The binder covers a two-part surface on its target, the Mu-like prophage FluMu N-terminal domain-containing protein from Hyphomicrobiales. One part is a long helix with a stripe of leucines bordered by charged residues. The other comprises the strands and loops of the N-terminal region. The binder is an 82-residue minibinder with three helices.

Target sequence: MKFTNTQPGPRGLNAISGPVLVDPGQAVEVEVYAREQQHIEAAGWFNVEGSYTDDPETSGPALKAVAADTANEIDDLKKQLAARDAELAKLKAGGSSERDDLKKQAAELGITDFPGNISNVKLKELIDAKLAS

Starting binder sequence: SEEERILDKIAAAQDVIRYILDNSEEIPYQEQLRKARATLKFLEELLKKADPDFDEKIRESIRKDIELVEKLIRAVEKAKNQ

The predicted pose of the binder on its target:
Amino acid sequence: MKFTNTQPGPRGLNAISGPVLVDPGQAVEVEVYAREQQHIEAAGWFNVEGSYTDDPETSGPALKAVAADTANEIDDLKKQLAARDAELAKLKAGGSSERDDLKKQAAELGITDFPGNISNVKLKELIDAKLAS
Amino acid sequence: SEEERILDKIAAAQDVIRYILDNSEEIPYQEQLRKARATLKFLEELLKKADPDFDEKIRESIRKDIELVEKLIRAVEKAKNQ
């Protein structure tokens, strides 16, 4: 199947091979199970060409809603996912990370002789020292 | 920015996890495990490729998502064996 991202930003796709990130205006050729069709079409991010792959075990057992232990674990995992979503939203709302901004500022000041794993604190100290000189 | 791309990849992984959790009664165990294990591998590779210059909060977010997927795999494996 061919999925073309029609959105102005990158969008994710749940392919058989795992998550795939598609850049704006780009297309990927990946296989996706028919079970995904409704979610992909509801999102409306992709122009889709080709046929979905039939689910290999569509009649197999799934998790039972009525099993109390399983339902509690699923609910707990959903809560944890919601916390992960909220944290991700905070990181995205910050725009470029502080690290990207600090590296850009360092490069503008000609500071290039630091290890790749330098901490933000130490990078700030290098920038401040350069500005003070 | 490469950082924004990493955040978008994290979002894609979280979308797969949400899909599994929201549809756990309809997706066969074998498919849930396949998707979860593929997502785990994706996140582990993302953490290895993450520029060491990235904000530690982003790297920690990847680690927390890895833990979440590992918990999901264990939950599905337990339910499959019942």

Every structure and binding outcome described here is a computational prediction, not a measurement.

## Mutant 1

With p.Glu4Lys, p.Phe42Pro, p.Leu72Asp and p.Lys78Asn, predicted affinity falls below that of the starting design. The mutant cannot be placed reliably on the target, so any explanation is tentative. Originally, binder Phe42 rests on target Pro19, Leu72 meets target Leu77, and Lys78 pairs with target Glu73. Proline within a helix and a charge facing leucine are both plausible liabilities. The starting design is retained.

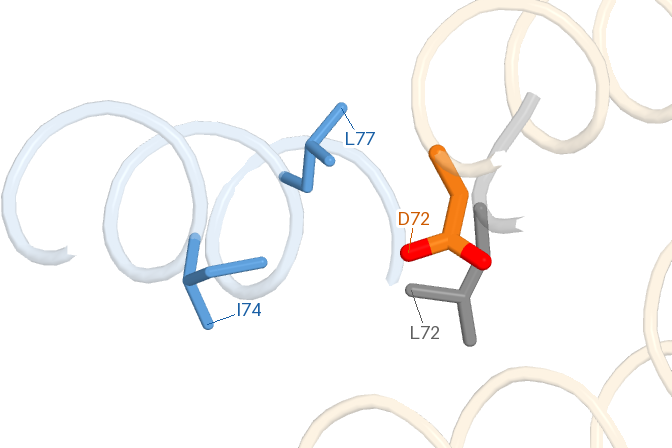
Binder p.Leu72Asp near target Ile74 and Leu77, with the old side chain gray, the new one orange and target residues blue. Here and below, any dashes link polar atoms that lie close in one sampled model; the text follows the consensus of the predictions, so the two can differ.

## Mutant 2

Combining p.Ser24Val and p.Ala75His produces predicted binding about equivalent to that of the best design so far. Binder His75 reaches target Thr70, Ile74 and Leu77 and hydrogen-bonds to Glu73, but binder position 24 loses its backbone hydrogen bond to target Leu63. Gain and loss may cancel, and the mutant is set aside.

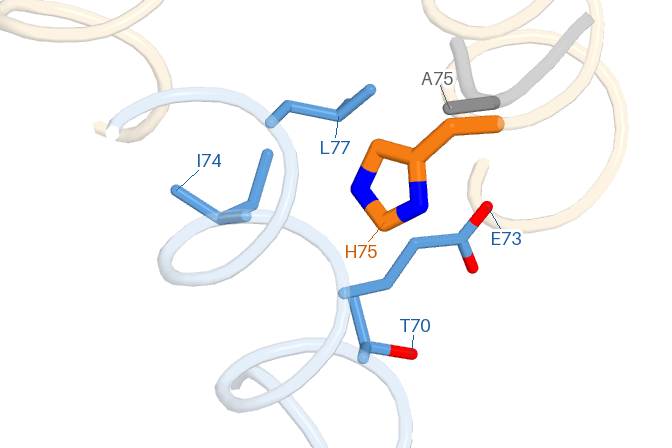
Binder p.Ala75His with target Thr70, Glu73, Ile74 and Leu77.

## Mutant 3

For p.Ile10Trp and p.Lys57Met, the affinity prediction shows no real departure from the best design so far. Binder Trp10 keeps the contact with target Leu88 and extends to Leu91, which binder Met57 touches as the lysine did. Extra hydrophobic bulk seems to add little at this end of the stripe, and neither replacement is kept.

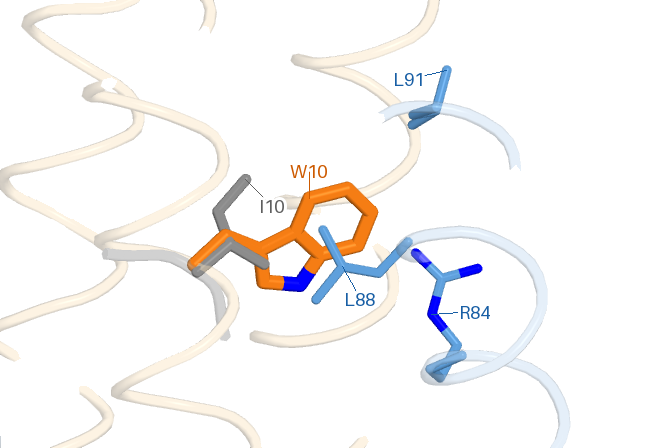
Binder p.Ile10Trp with target Arg84, Leu88 and Leu91.

## Mutant 4

If you make p.Val16Ser, p.Arg34Ala and p.Phe42Leu, predicted binding stays about level. Binder Ser16 only grazes target Asn14 and Pro19, Ala34 gives up the hydrogen bond to the backbone of target Ile16, and Leu42 still covers target Pro19. The original side chains appear dispensable here, though the replacements are not adopted.

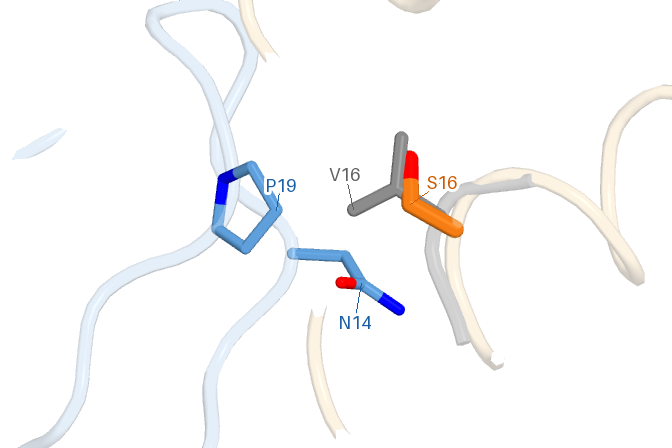
Binder p.Val16Ser beside target Asn14 and Pro19.

## Mutant 5

Bearing p.Ser24Val, p.Pro28Ser and p.Arg34His, the binder is predicted to bind more strongly. Its Val24 and His34 preserve hydrogen bonds to the backbone of target Leu63 and Ile16, respectively. Unlike the proline, binder Ser28 does not lean on target Arg35, which now forms a salt bridge with binder Glu31. Binder Lys35 switches from target Glu36 to Asn14, and binder Glu3 pairs with target Arg99.

Removing the proline may free Arg35 for its acidic partner, but no replacement is tested alone. All three carry forward.

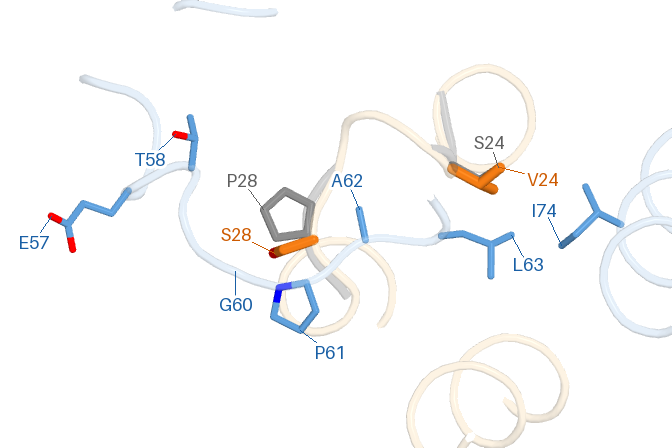
Binder p.Pro28Ser and p.Ser24Val with target Gly60, Pro61, Ala62, Leu63 and Ile74.

## Mutant 6

With p.Ala12Val, p.Tyr29Leu, p.Ala38Gly and p.Asp55Pro, computed affinity rises. Binder Val12 settles against target Gly12 and Pro19, which alanine hardly reaches. Binder Leu29 keeps the backbone hydrogen bond to target Pro61, Gly38 only skims the target, and Pro55 removes an acid that lay near target Glu98. Fuller nonpolar packing and less repulsion could both contribute. This becomes the best design so far.

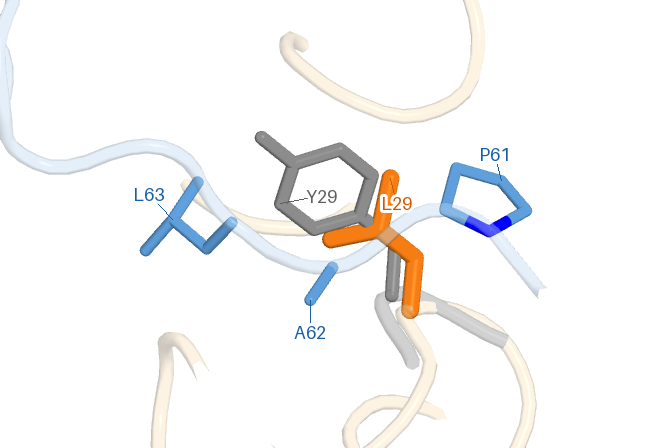
Binder p.Tyr29Leu alongside target Pro61, Ala62 and Leu63.

## Mutant 7

Introducing p.Ile27Asn and p.Lys64Pro produces modelled binding comparable to the best design so far. Binder Asn27 gains a hydrogen bond to target Arg35, and Pro64 touches target Arg84 without lysine's repelling charge. However, binder Gln14, Lys35 and Ser61 lose hydrogen bonds to the target, perhaps offsetting those gains. The pair is dropped.

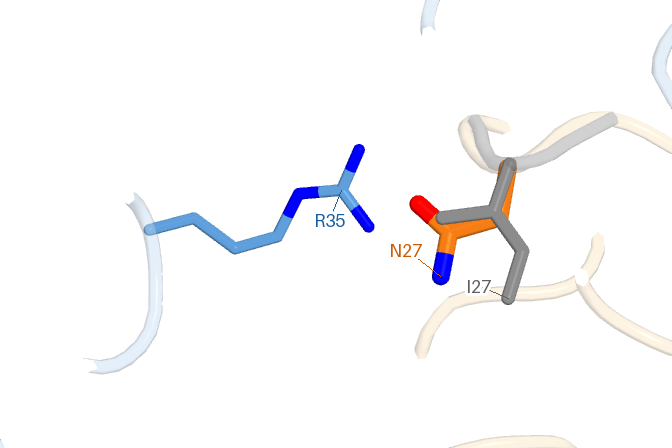
Binder p.Ile27Asn next to target Arg35.

## Mutant 8

For p.Tyr19Met, p.Asp51Gly, p.Asp53Asn and p.Ala75Val, the prediction is a decline in affinity. Binder Tyr19 lies against target Asn14 and hydrogen-bonds to Arg35, whereas methionine loses that bond and most of the packing. Binder Val75 still meets target Glu73, and binder positions 51 and 53 have no lasting contact either way. Losing tyrosine is the most visible possible cause. The mutant is discarded.

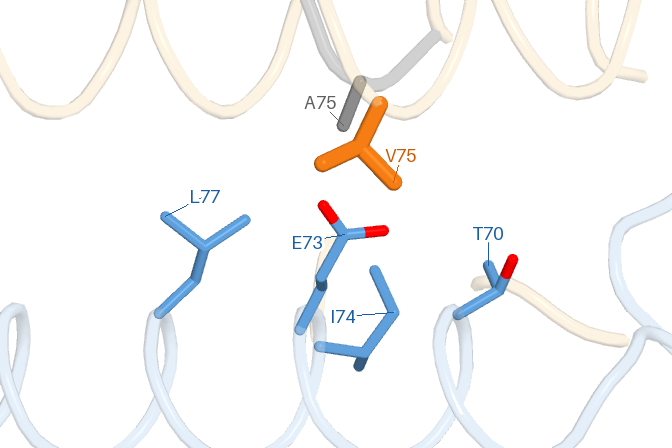
Binder p.Ala75Val with target Thr70, Glu73, Ile74 and Leu77.

## Mutant 9

If you make p.Glu31Met and p.Pro55Ile, expected binding goes down. Binder Met31 touches target Ile16, Tyr33 and Glu57 but cannot reproduce glutamate's salt bridge to target Arg35. The charge pair may be worth more than the added packing, although Ile55, which makes no stable contact, could also alter the binder's loop. Neither is kept.

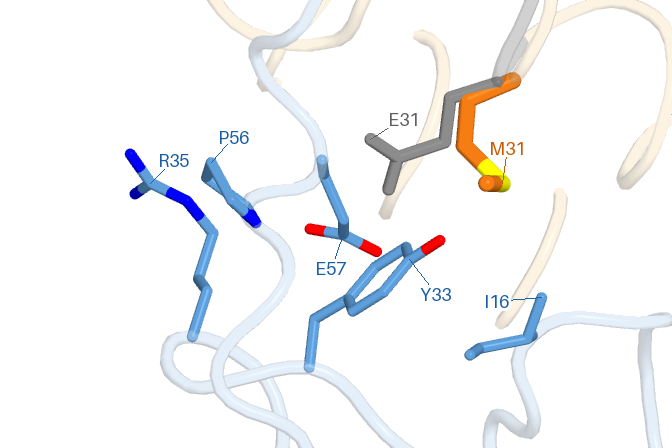
Binder p.Glu31Met among target Ile16, Tyr33, Arg35 and Glu57.

## Mutant 10

Bearing p.Leu21Gln, p.Ser28Ala, p.Phe42Leu and p.Leu68Ile, the binder is predicted to bind far less strongly. Its Leu21 nests among target Ile74, Leu77, Lys78 and Leu81, and polar glutamine loses Ile74 and Leu81. Binder Ile68, branched closer to the backbone than leucine, leaves target Leu77 and Leu81 and sits against Gln80 and Arg84.

Since p.Phe42Leu is tolerated in mutant 4, poorer coverage of the hydrophobic stripe is the likelier explanation. The best design so far stands.

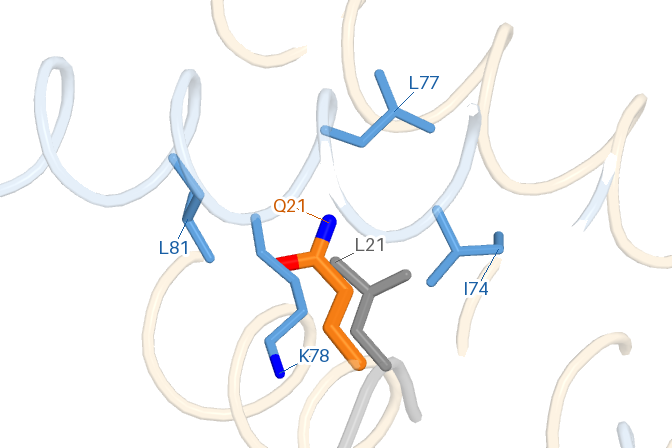
Binder p.Leu21Gln with target Ile74, Leu77, Lys78 and Leu81.

## Mutant 11

With p.Gly38Tyr and p.Asp53Thr, predicted affinity falls sharply. Binder Tyr38 presses on target Ser17, Gly18 and Pro19, while binder His34 loses touch with target Ile16. Binder Thr53 merely brushes target Val121. The ring may crowd a space that accommodates glycine or alanine, so more contact need not mean a better fit. Both replacements are dropped.

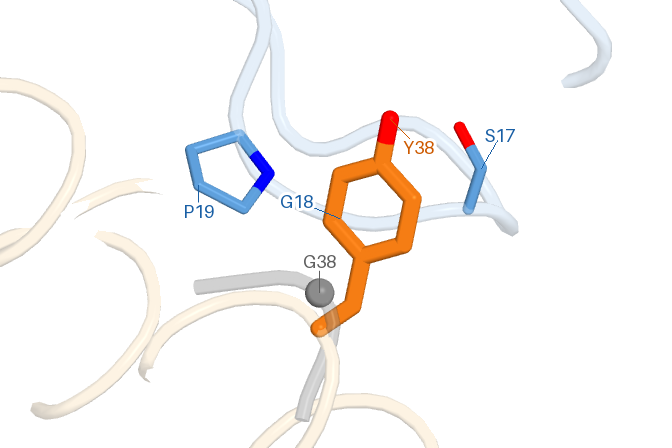
Binder p.Gly38Tyr facing target Ser17, Gly18 and Pro19.

## Mutant 12

Together, p.Ser1Tyr, p.Val24Phe, p.Asp53His and p.Ala79Met produce looser computed binding than the best design so far. Binder Phe24 still touches target Ile74 but loses the packing and backbone hydrogen bond with Leu63. Binder Leu29 also releases target Pro61 and Ala62. Phenylalanine may displace this target segment, at a cost that binder Met79 does not repay by reaching target Val66 and Thr70. Nothing carries forward.

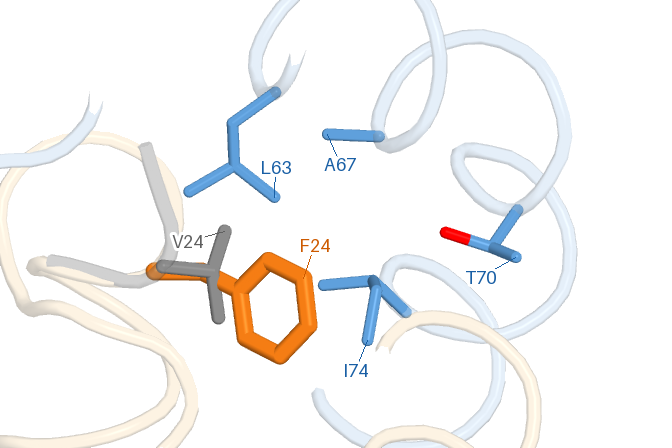
Binder p.Val24Phe with target Leu63, Ala67, Thr70 and Ile74.

## Mutant 13

For p.Leu46Val and p.Asp65Ser, the affinity prediction is an improvement over the best design so far. Binder Ser65 gives up the salt bridge to target Arg84, and binder position 46 has no persistent contact before or after. Elsewhere, binder Val12 gains target Leu21, and binder Asp53 gains target Val121. A small shift in seating is possible, but the local contacts do not explain the result. Both replacements are kept.

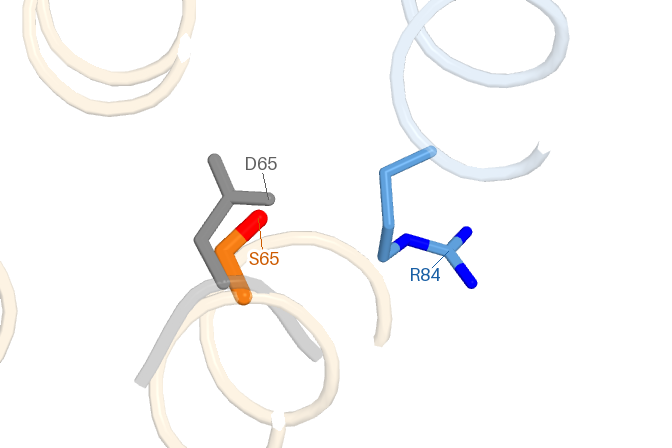
Binder p.Asp65Ser beside target Arg84.

## Mutant 14

If you make p.Tyr19Val, p.Glu31Asp and p.Asp53Asn, predicted binding goes down. Target Arg35 loses its hydrogen bond from binder Tyr19 and its salt bridge with Glu31, as the shorter aspartate bonds to target Tyr33 instead. Reach therefore seems to matter as well as charge, although binder Asn53 also loses target Val121. The mutant is set aside.

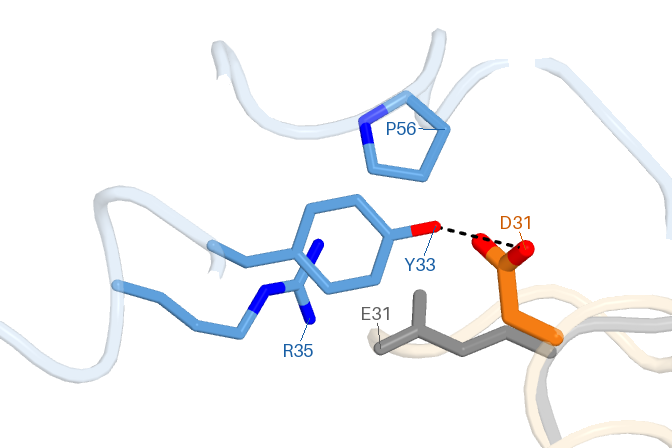
Binder p.Glu31Asp with target Tyr33, Arg35 and Pro56.

## Mutant 15

Bearing p.Val16Asn, p.Ser65Asp and p.Ala75Lys, the binder is expected to bind much less strongly. Its Asn16 stays against target Asn14 and Pro19, perhaps burying an unsatisfied amide, a cost the smaller serine of mutant 4 could escape. Binder Asp65 does not recover its salt bridge, and although Lys75 pairs with target Glu73, binder Gln14 loses its bond to target Asp85. No single cause is isolated, and none of the replacements is kept.

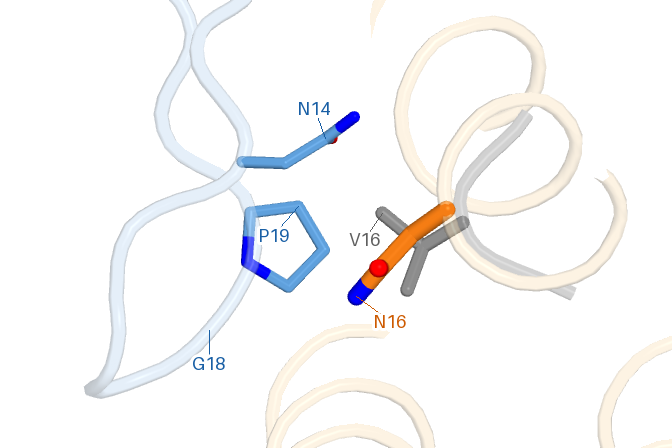
Binder p.Val16Asn near target Asn14, Gly18 and Pro19.

## Mutant 16

With p.Ser1Thr and p.Glu2Leu, modelled affinity falls. Binder position 1 leaves target Arg99, and position 2 loses its faint contact with target Asn117. Binder Asp8 and Asp53 also part from target Leu21 and Val121, respectively, suggesting that the effect spreads beyond the terminus. The pair is discarded.

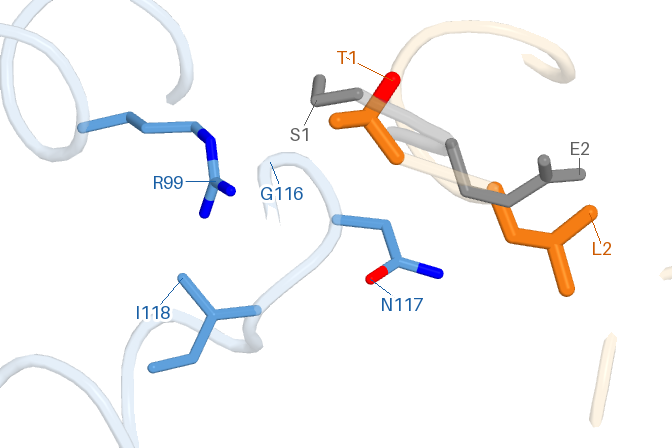
Binder p.Ser1Thr and p.Glu2Leu with target Arg99, Gly116, Asn117 and Ile118.

## Mutant 17

Combining p.Glu2Asp, p.Lys9Ala and p.Asp51Glu produces predicted binding roughly equivalent to the best design so far. Binder positions 2 and 51 stay acidic and peripheral. Target Leu21 loses packing from binder positions 8, 9 and 12 but gains it from Arg5 and Phe42, which may compensate. The mutant is not adopted.

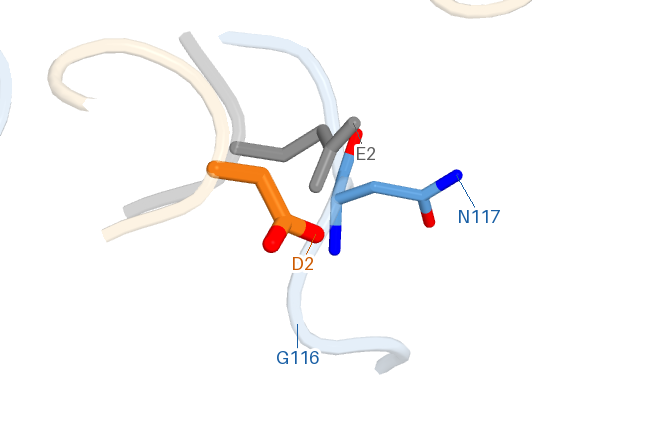
Binder p.Glu2Asp near target Gly116 and Asn117.

## What this target wants

The best design overall is mutant 13, with a confidently modelled interface and far better predicted binding than the start. It carries p.Ala12Val, p.Ser24Val, p.Pro28Ser, p.Tyr29Leu, p.Arg34His, p.Ala38Gly, p.Leu46Val, p.Asp55Pro and p.Asp65Ser.

Final binder sequence: SEEERILDKIAVAQDVIRYILDNVEEISLQEQLHKARGTLKFLEEVLKKADPDFPEKIRESIRKSIELVEKLIRAVEKAKNQ

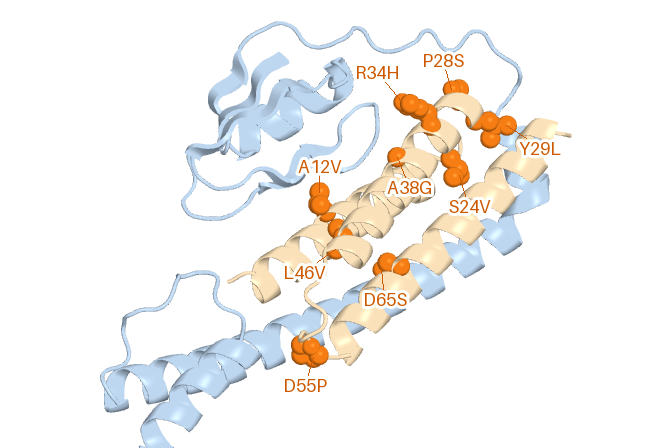
The final complex, with the target pale blue, the binder pale orange and side chains that differ from the start as orange spheres.

Because replacements come in groups, preferences at single positions are inferences. Along the target helix from Ile74 to Leu91, the predictions favor hydrophobic coverage by binder Leu7, Ile10, Ile17, Leu21, Leu68 and Leu72. Salt bridges border this stripe, from binder Arg18 to target Asp85 and from binder Asp8 to target Lys92.

Around target Pro19, they favor valine at binder position 12, a nonpolar residue at 42 and a very small one at 38. Target Arg35 appears best served by binder Tyr19 and the full reach of Glu31. Binder Val24, Ser28, Pro55 and Ser65 all belong to favored combinations.

The predictions disfavor combinations that put polar residues at binder positions 21 or 72, isoleucine at 68, aromatic rings at 24 or 38, asparagine at 16 or proline at 42. Every mutant replacing binder Ser1 or Asp53 also fares worse. Overall, they favor keeping the leucine stripe covered and target Arg35 paired over adding bulk or salt bridges for their own sake.